# Reading a minibinder's interface with NrdR

Our target is NrdR, a transcriptional repressor from Haemophilus ducreyi. The site is a mostly helical surface near its C-terminus, with a hydrophobic centre and a charged rim.

Here is the target: MRCPFCTAEETKVIDSRLAADGYQIRRRRECIGCKERFTTFESAELALPYIIKNNGNREPFDLNKLEVSLNRALEKRPVHADDVDNVISKIIFQLKALGEREVPSKSVGHLAMDGLKQLDKVAYIRFASVYLSFDDIEEFTKEIEKLRE

And here is our starting minibinder: DDPDKRLEEEIIDLLLMIAKEIKKNKKKAGKDGKKVEKIALRKLMRIIQDGKDDDKEMIKELKKYLKELKKF

A model of the two together, with the target as the first chain:
């Protein structure tokens, strides 16, 4: 790694430790030329995919849209706000972990439904009724039967 | 026994029974079956989305709709 002070091409690692609950590696480096010391951090670089709408249009993932949709499904439901936040965080993590550049909008809806199934089955049904746009009764039946599994 | 979970299971049971009646009415309508299915499914979605107040009210509306579908 290049030295940020004198631009020498080589610096050596003199210490490495886990940071940020193990999600980062904190390193102390020393320049072989000027002997200056500095700190670097290593972390995973994960990106959220773009969303492919039913009409084929491509748009970036919109966290606000997801939050509004979940809040509507959970309106007046006896669900703790921290549990809702945990579902949102899990959906974001799952989208990043897929490693895909693009995902269908229905894939995001299914991830949200997986989280809602554990929180409130009525909210699951209400979310599905809005965001999956059922084309036939067999499609609807299949989603409702998943609540029995 | 959790009363809220009992209401949730009743809602699921009613939704599955309504789905069965919609399939039955679709078949009875012959060439109009897809149109009949679409209208019935749209009304079911409206009941689900409008049932914000509580589970007992949703159950009441679903039971009413089930009776309506059986008269087809």
């Amino acid at each position: 790694m290049r030295c940020p002070f004198c631009t020498a091409e080589e610096t050596k690692v003199i210490d490495s430790r886990l940071a940020a609950d193990g999600y980062q590696i904190r390193r102390r480096r020393e320049c072989i030329g000027c002997k200056e010391r500095f700190t670097t951090f290593e972390s995973a670089e994960l990106a959220l995919p773009y969303i492919i709408k039913n009409n084929g249009n491509r748009e970036p993932f919109d966290l606000n849209k997801l939050e509004v949709s979940l809040n509507r499904a959970l309106e007046k439901r006896p669900v703790h706000a921290d549990d809702v936040d945990n579902v949102i965080s899990k959906i974001i993590f799952q989208l990043k972990a897929l490693g895909e550049r693009e995902v269908p909008s229905k894939s995001v809806g299914h991830l949200a439904m997986d989280g809602l199934k554990q929180l409130d089955k009525v909210a699951y049904i209400r979310f599905a009724s809005v965001y999956l746009s059922f084309d036939d009764i067999e499609e609807f039946t299949k989603e409702i039967e998943k609540l029995r599994e | 026994d959790d009363p809220d979970k009992r209401l949730e299971e009743e809602i699921i049971d009613l939704l599955l029974m309504i789905a069965k009646e919609i399939k039955k009415n679709k078949k009875k309508a012959g060439k109009d079956g897809k149109k009949v299915e679409k209208i019935a499914l749209r009304k079911l979605m409206r009941i689900i989305q409008d049932g914000k107040d509580d589970d007992k009210e949703m159950i009441k509306e679903l039971k009413k709709y089930l009776k309506e579908l059986k008269k087809f």

Nothing here has been assayed; every structure and every effect on binding is a model's prediction.

The binder has three helices and 72 residues, so any higher residue number belongs to the target. We compare each candidate with the reference, the best design so far, and swaps carry forward only when the reference changes.

## The rim and the hydrophobic centre

We begin with Ile12 to Leu, Lys23 to Met and Met45 to Leu. On the target, Ile12 touches Leu147 and Arg148, Lys23 pairs with Glu138, and Met45 meets Ser129, Phe134 and Phe140. We would expect this candidate to bind as tightly as the reference. Leu12 adds Ile144 and Leu45 keeps the same partners; the extra packing may offset the salt bridge lost at 23.

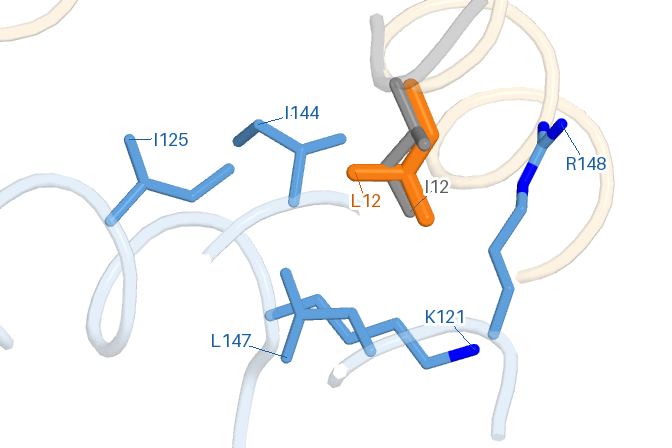
Ile12 to Leu, old side chain gray and new orange, with target residues including Ile144, Leu147 and Arg148 in blue. Each close-up shows one of several predicted models, with close polar atoms joined by dashes; only those that persist from model to model count as bonds in the text.

Now pair Ile12 to Leu with Ile48 to Val, where isoleucine touches the target's Ile125, Arg126 and Phe140. Predicted binding is preserved. Val48 loses Phe140 but gains a backbone hydrogen bond to Arg126, perhaps an even trade.

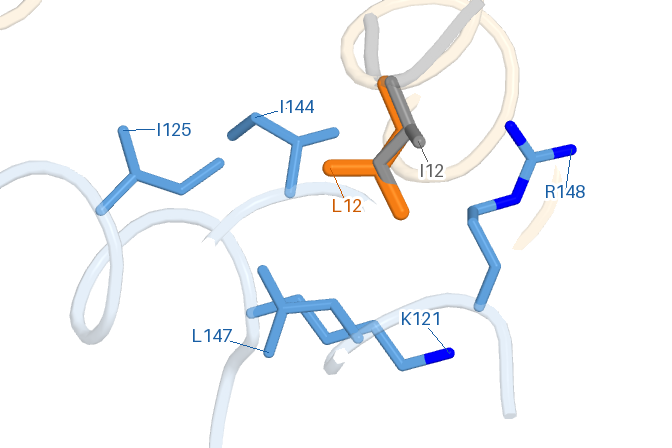
Ile12 to Leu, with target Lys121, Ile144 and Leu147.

Next, Lys23 to Met joins Ile48 to Val, changing partners of Glu138 and Phe140. This candidate should bind as well as the reference. Met23 still lies against Ile137 and Glu138, suggesting that its charge is dispensable.

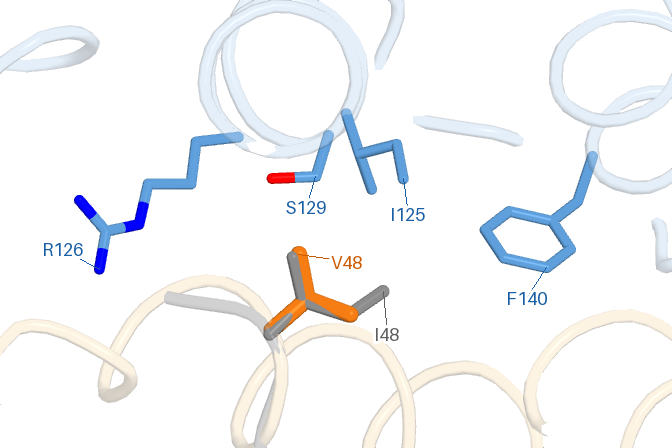
Ile48 to Val, with target Ile125, Arg126 and Phe140.

Take Glu8 to Arg and Leu16 to Gln. Glu8 sits near the target's Asp120 and hydrogen-bonds to the Lys121 backbone; Leu16 touches Ile144. We would expect weaker binding. Arg8 pairs with Asp120 but loses the backbone bond and approaches positive Arg77, while Gln16 puts a polar group against Ile144. Either could be costly.

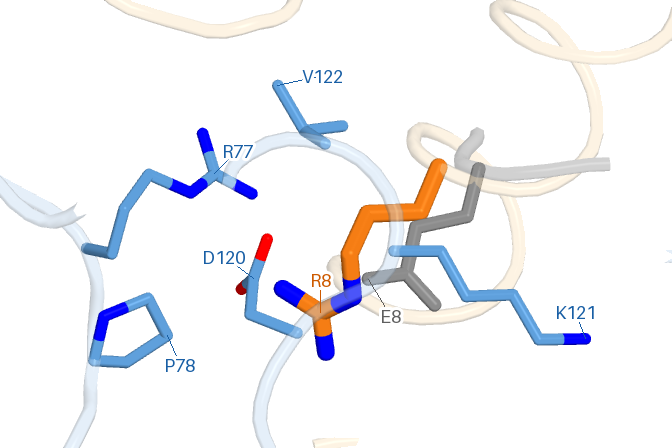
Glu8 to Arg, with target Arg77, Asp120 and Lys121.

Ile12 to Tyr and Asp13 to Gln change two neighbours of the target's Arg148. Predicted binding is impaired. Tyr12 touches Ile144 and Leu147, Gln13 has no steady partner, and Arg148 loses its salt bridges to positions 9 and 13, a plausible cause.

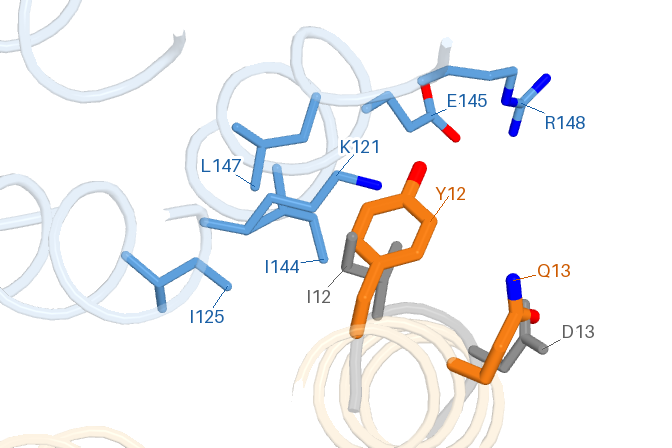
Ile12 to Tyr and Asp13 to Gln, with target Ile144, Leu147 and Arg148.

Now combine Ile12 to Leu, Lys23 to Met, Ile48 to Val and Gln49 to Asn. Gln49 hydrogen-bonds to the target's Ser129 and touches Val130. This candidate should match the reference. The shorter amide keeps a bond to Ser129, which may be enough.

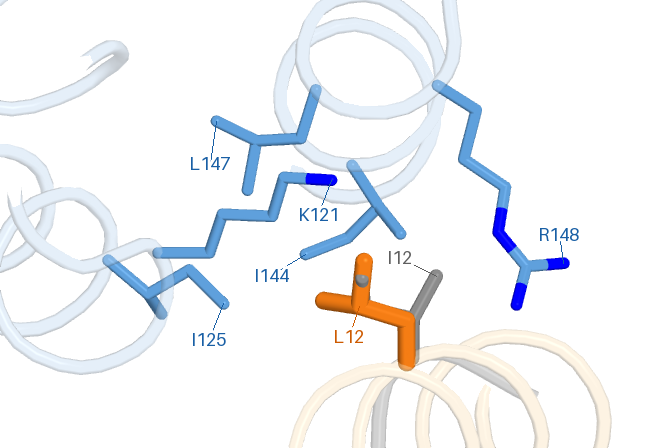
Ile12 to Leu, with target Ile125, Ile144 and Arg148.

What about Glu8 to Arg, Ile12 to Met and Gln49 to Phe, replacing partners of Lys121, Leu147 and Ser129? We would expect a looser hold. Met12 reaches Ile144 and Phe49 rests on Arg126 and Val130, but the hydrogen bonds from 8 and 49 disappear. The new packing probably cannot repay that.

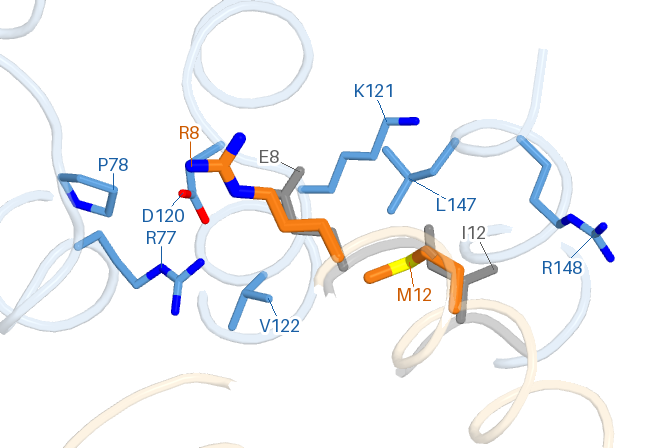
Ile12 to Met and Glu8 to Arg, with target Arg77, Asp120, Lys121 and Leu147.

Next come Ile12 to Tyr, Glu37 to Met and Ile48 to Tyr. Both isoleucines supply packing, and Glu37 hydrogen-bonds to the target's Ile137 backbone. Predicted binding is severely impaired. Met37 loses that bond, Tyr12 adds Ile144, and Tyr48 leaves Arg126 and Phe140 for Val122. The rings may fit poorly, though we cannot apportion blame.

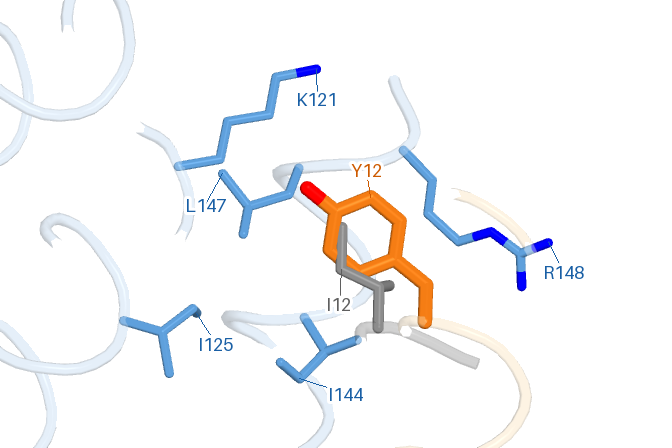
Ile12 to Tyr, with target Ile144, Leu147 and Arg148.

## Around the target's Arg77, Ser129 and Phe140

Consider Asp1 to Asn, Lys23 to Met, Ile48 to Val and Asp55 to Ser. Asp1 has no steady partner, and Asp55 pairs with the target's Arg77. This candidate should bind slightly more tightly, and becomes the reference. Ser55 hydrogen-bonds to Arg77, Met23 adds Thr141, and Val48 makes a backbone bond to Arg126. The swaps at 23 and 48 were neutral as a pair, so the other two may tip the balance.

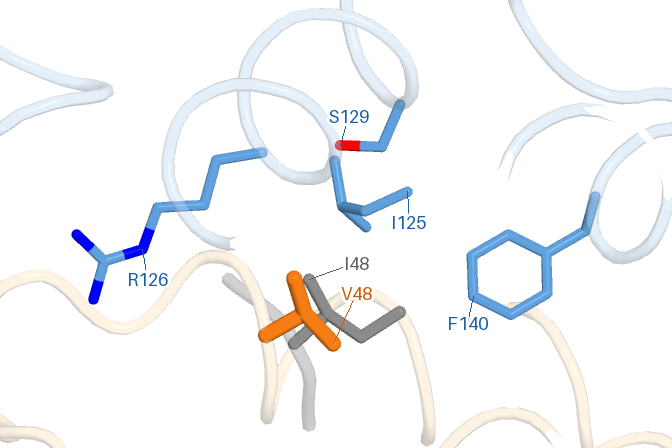
Ile48 to Val, with target Ile125, Arg126 and Ser129.

From there, we take Met45 to Leu and Gln49 to Asn. Both old residues contact Ser129, and Met45 also touches Phe140. We would expect tighter binding, so both swaps carry forward. Leu45 adds Phe134, while Asn49 keeps its hydrogen bond and adds Arg126. The fit may be snugger, but each swap appeared in a neutral candidate, so context seems to matter.

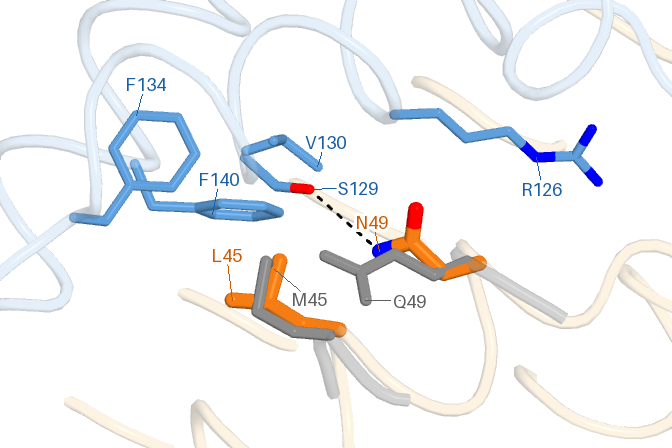
Met45 to Leu and Gln49 to Asn, with target Arg126, Ser129, Phe134 and Phe140.

Now Pro3 to Glu, Leu15 to Phe and Asp53 to Leu. Pro3 has no steady contact, Leu15 touches Phe140 and Ile144, and Asp53 only grazes Lys76 and Arg126. Predicted binding is slightly improved, making this the reference. Phe15 also reaches Ile125. Since the other two gain no partners, the ring is the likeliest contributor, though it is not tested alone.

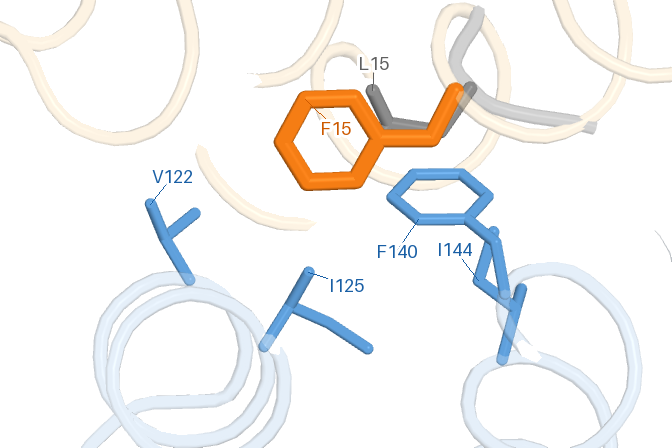
Leu15 to Phe, with target Ile125, Phe140 and Ile144.

## Between the target's Lys121 and Ile144

Try Ile12 to Leu, Phe15 to Leu and Val48 to Leu. Ile12 now touches Lys121, Phe15 spans the centre, and Val48 meets Arg126. This candidate should bind as well as the reference. Leu15 gives up Ile125, but Leu48 reaches it and Phe140, possibly compensating.

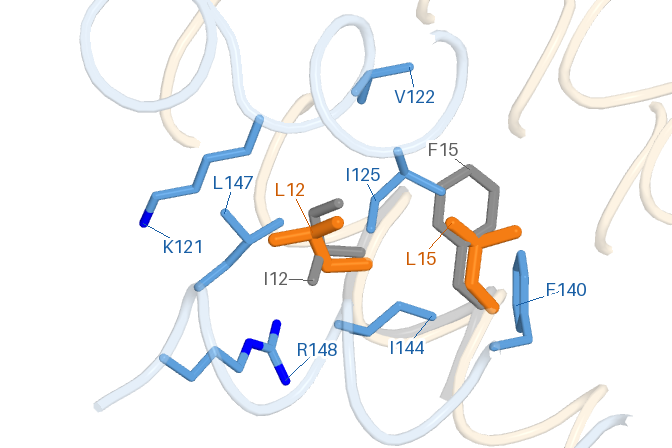
Ile12 to Leu and Phe15 to Leu, with target Lys121, Ile125, Phe140 and Ile144.

Glu8 to Lys, Ile12 to Leu and Phe15 to Trp change two partners of Lys121 and the central ring. We would expect equally tight binding. Lys8 trades the backbone bond for a salt bridge to Asp120, and Trp15 adds Val122, so there seems to be room for a larger ring.

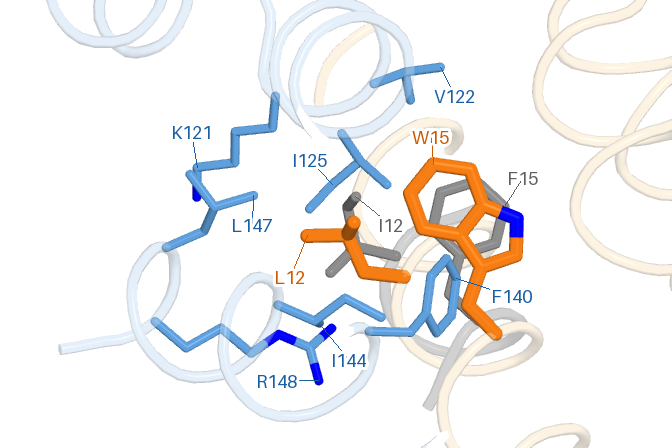
Phe15 to Trp and Ile12 to Leu, with target Val122, Ile125, Phe140 and Ile144.

Return to Ile12 to Leu, Phe15 to Leu and Val48 to Leu, adding Lys52 to Asp in a loop that brushes the target's Lys76. Predicted binding is preserved. Asp52 hardly reaches Lys76 either, probably why reversing the charge matters little.

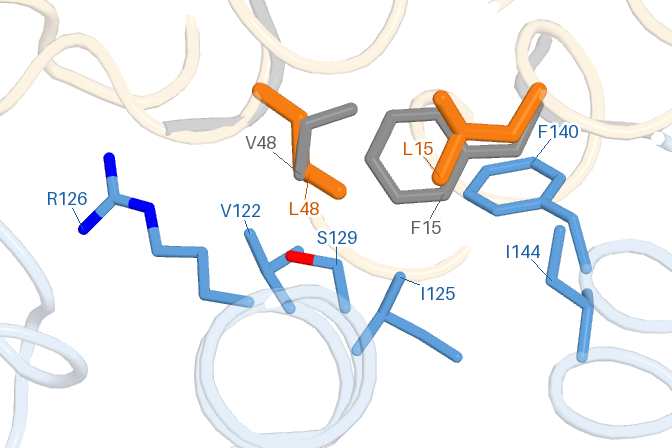
Val48 to Leu and Phe15 to Leu, with target Ile125, Arg126 and Phe140.

And just Ile12 to Leu with Val48 to Leu, beside Lys121 and Arg126? This candidate should match the reference. Leu12 adds Leu147, and Leu48 gains Ile125 as Phe15 loses it, suggesting that packing is mostly redistributed.

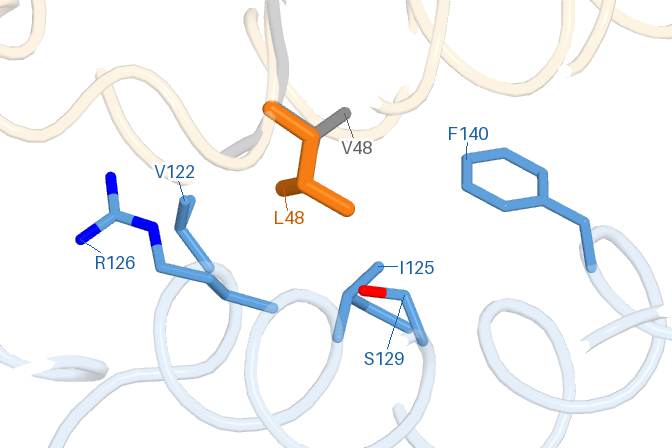
Val48 to Leu, with target Ile125, Arg126 and Phe140.

## The edge around the target's Ile137

Here we have Ile12 to Leu, Met23 to Arg, Lys34 to Arg and Phe72 to Met. Ile12 touches Lys121, Met23 touches Ile137 and Glu138, and the others lack steady partners. We would expect unchanged binding. Arg23 pairs with Glu138 and Arg34 with Asp135, but exposed salt bridges often earn little because water competes, and that may apply here.

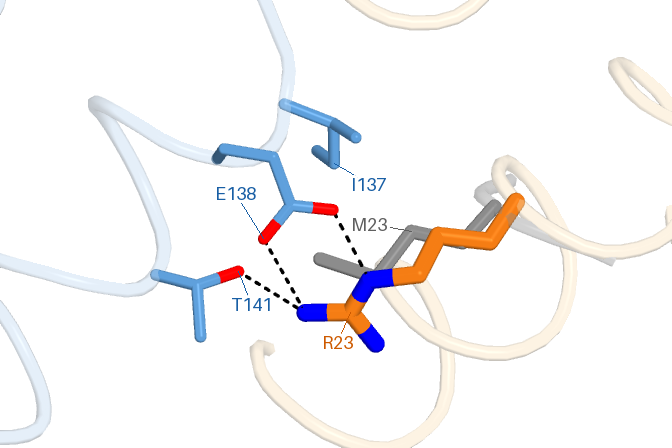
Met23 to Arg, with target Ile137, Glu138 and Thr141.

Take Ile12 to Glu, Phe15 to Val, Ile22 to Tyr and Leu41 to Phe. The old residues touch Lys121, the hydrophobic centre, Ile137 and Asp136, respectively. Predicted binding is severely impaired. Glu12 gains salt bridges, Tyr22 keeps Ile137 and Phe41 extends its packing, yet Val15 retains only Phe140, and Met23 loses Ile137 and Glu138. An underfilled centre and a crowded edge could both contribute.

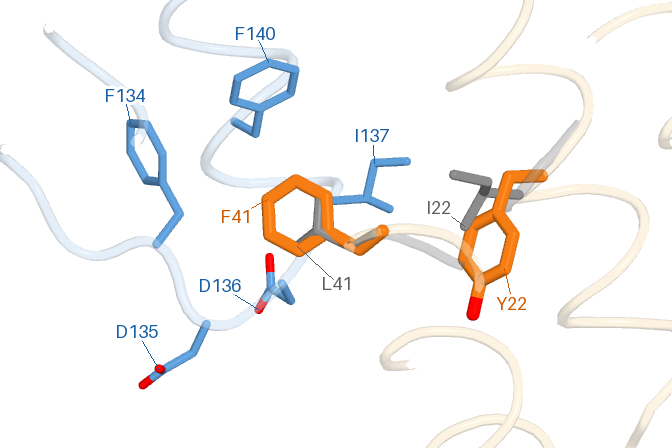
Leu41 to Phe and Ile22 to Tyr, with target Phe134, Asp136, Ile137 and Phe140.

## The whole interface

Our best design carries Asn1, Glu3, Phe15, Met23, Leu45, Val48, Asn49, Leu53 and Ser55. It ranks far above the start in predicted binding, and its interface is modelled with confidence.

Here is its sequence: NDEDKRLEEEIIDLFLMIAKEIMKNKKKAGKDGKKVEKIALRKLLRIVNDGKLDSKEMIKELKKYLKELKKF

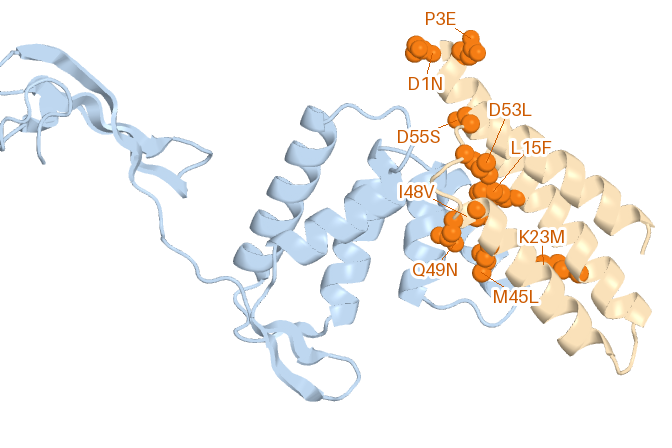
The final complex, target pale blue and binder pale orange, with side chains that differ from the start as orange spheres.

So what does NrdR want? The predictions favor hydrophobic cover over its Ile125, Phe140 and Ile144, supplied by binder positions 15, 16, 44 and 45. The best design has Phe at 15 and leucines at the rest, though Leu or Trp at 15 holds up alongside other swaps. Positions 12 and 48 suit aliphatic side chains: Ile or Leu at either, and also Val at 48.

Around that centre, they favor keeping the binder's polar anchors: Glu9 and Asp13 facing the target's Arg148, Glu37 at the Ile137 backbone, an amide at 49 for Ser129, and a small polar residue at 55 for Arg77. Extra salt bridges from 23 and 34 bring no evident gain.

The warnings all come from combined swaps, so hold them loosely. The predictions disfavor candidates with Arg at 8, Tyr at 12 or 48, a polar residue at 16 or a small one at 15, and those that give up the polar contacts at 13, 37 or 49.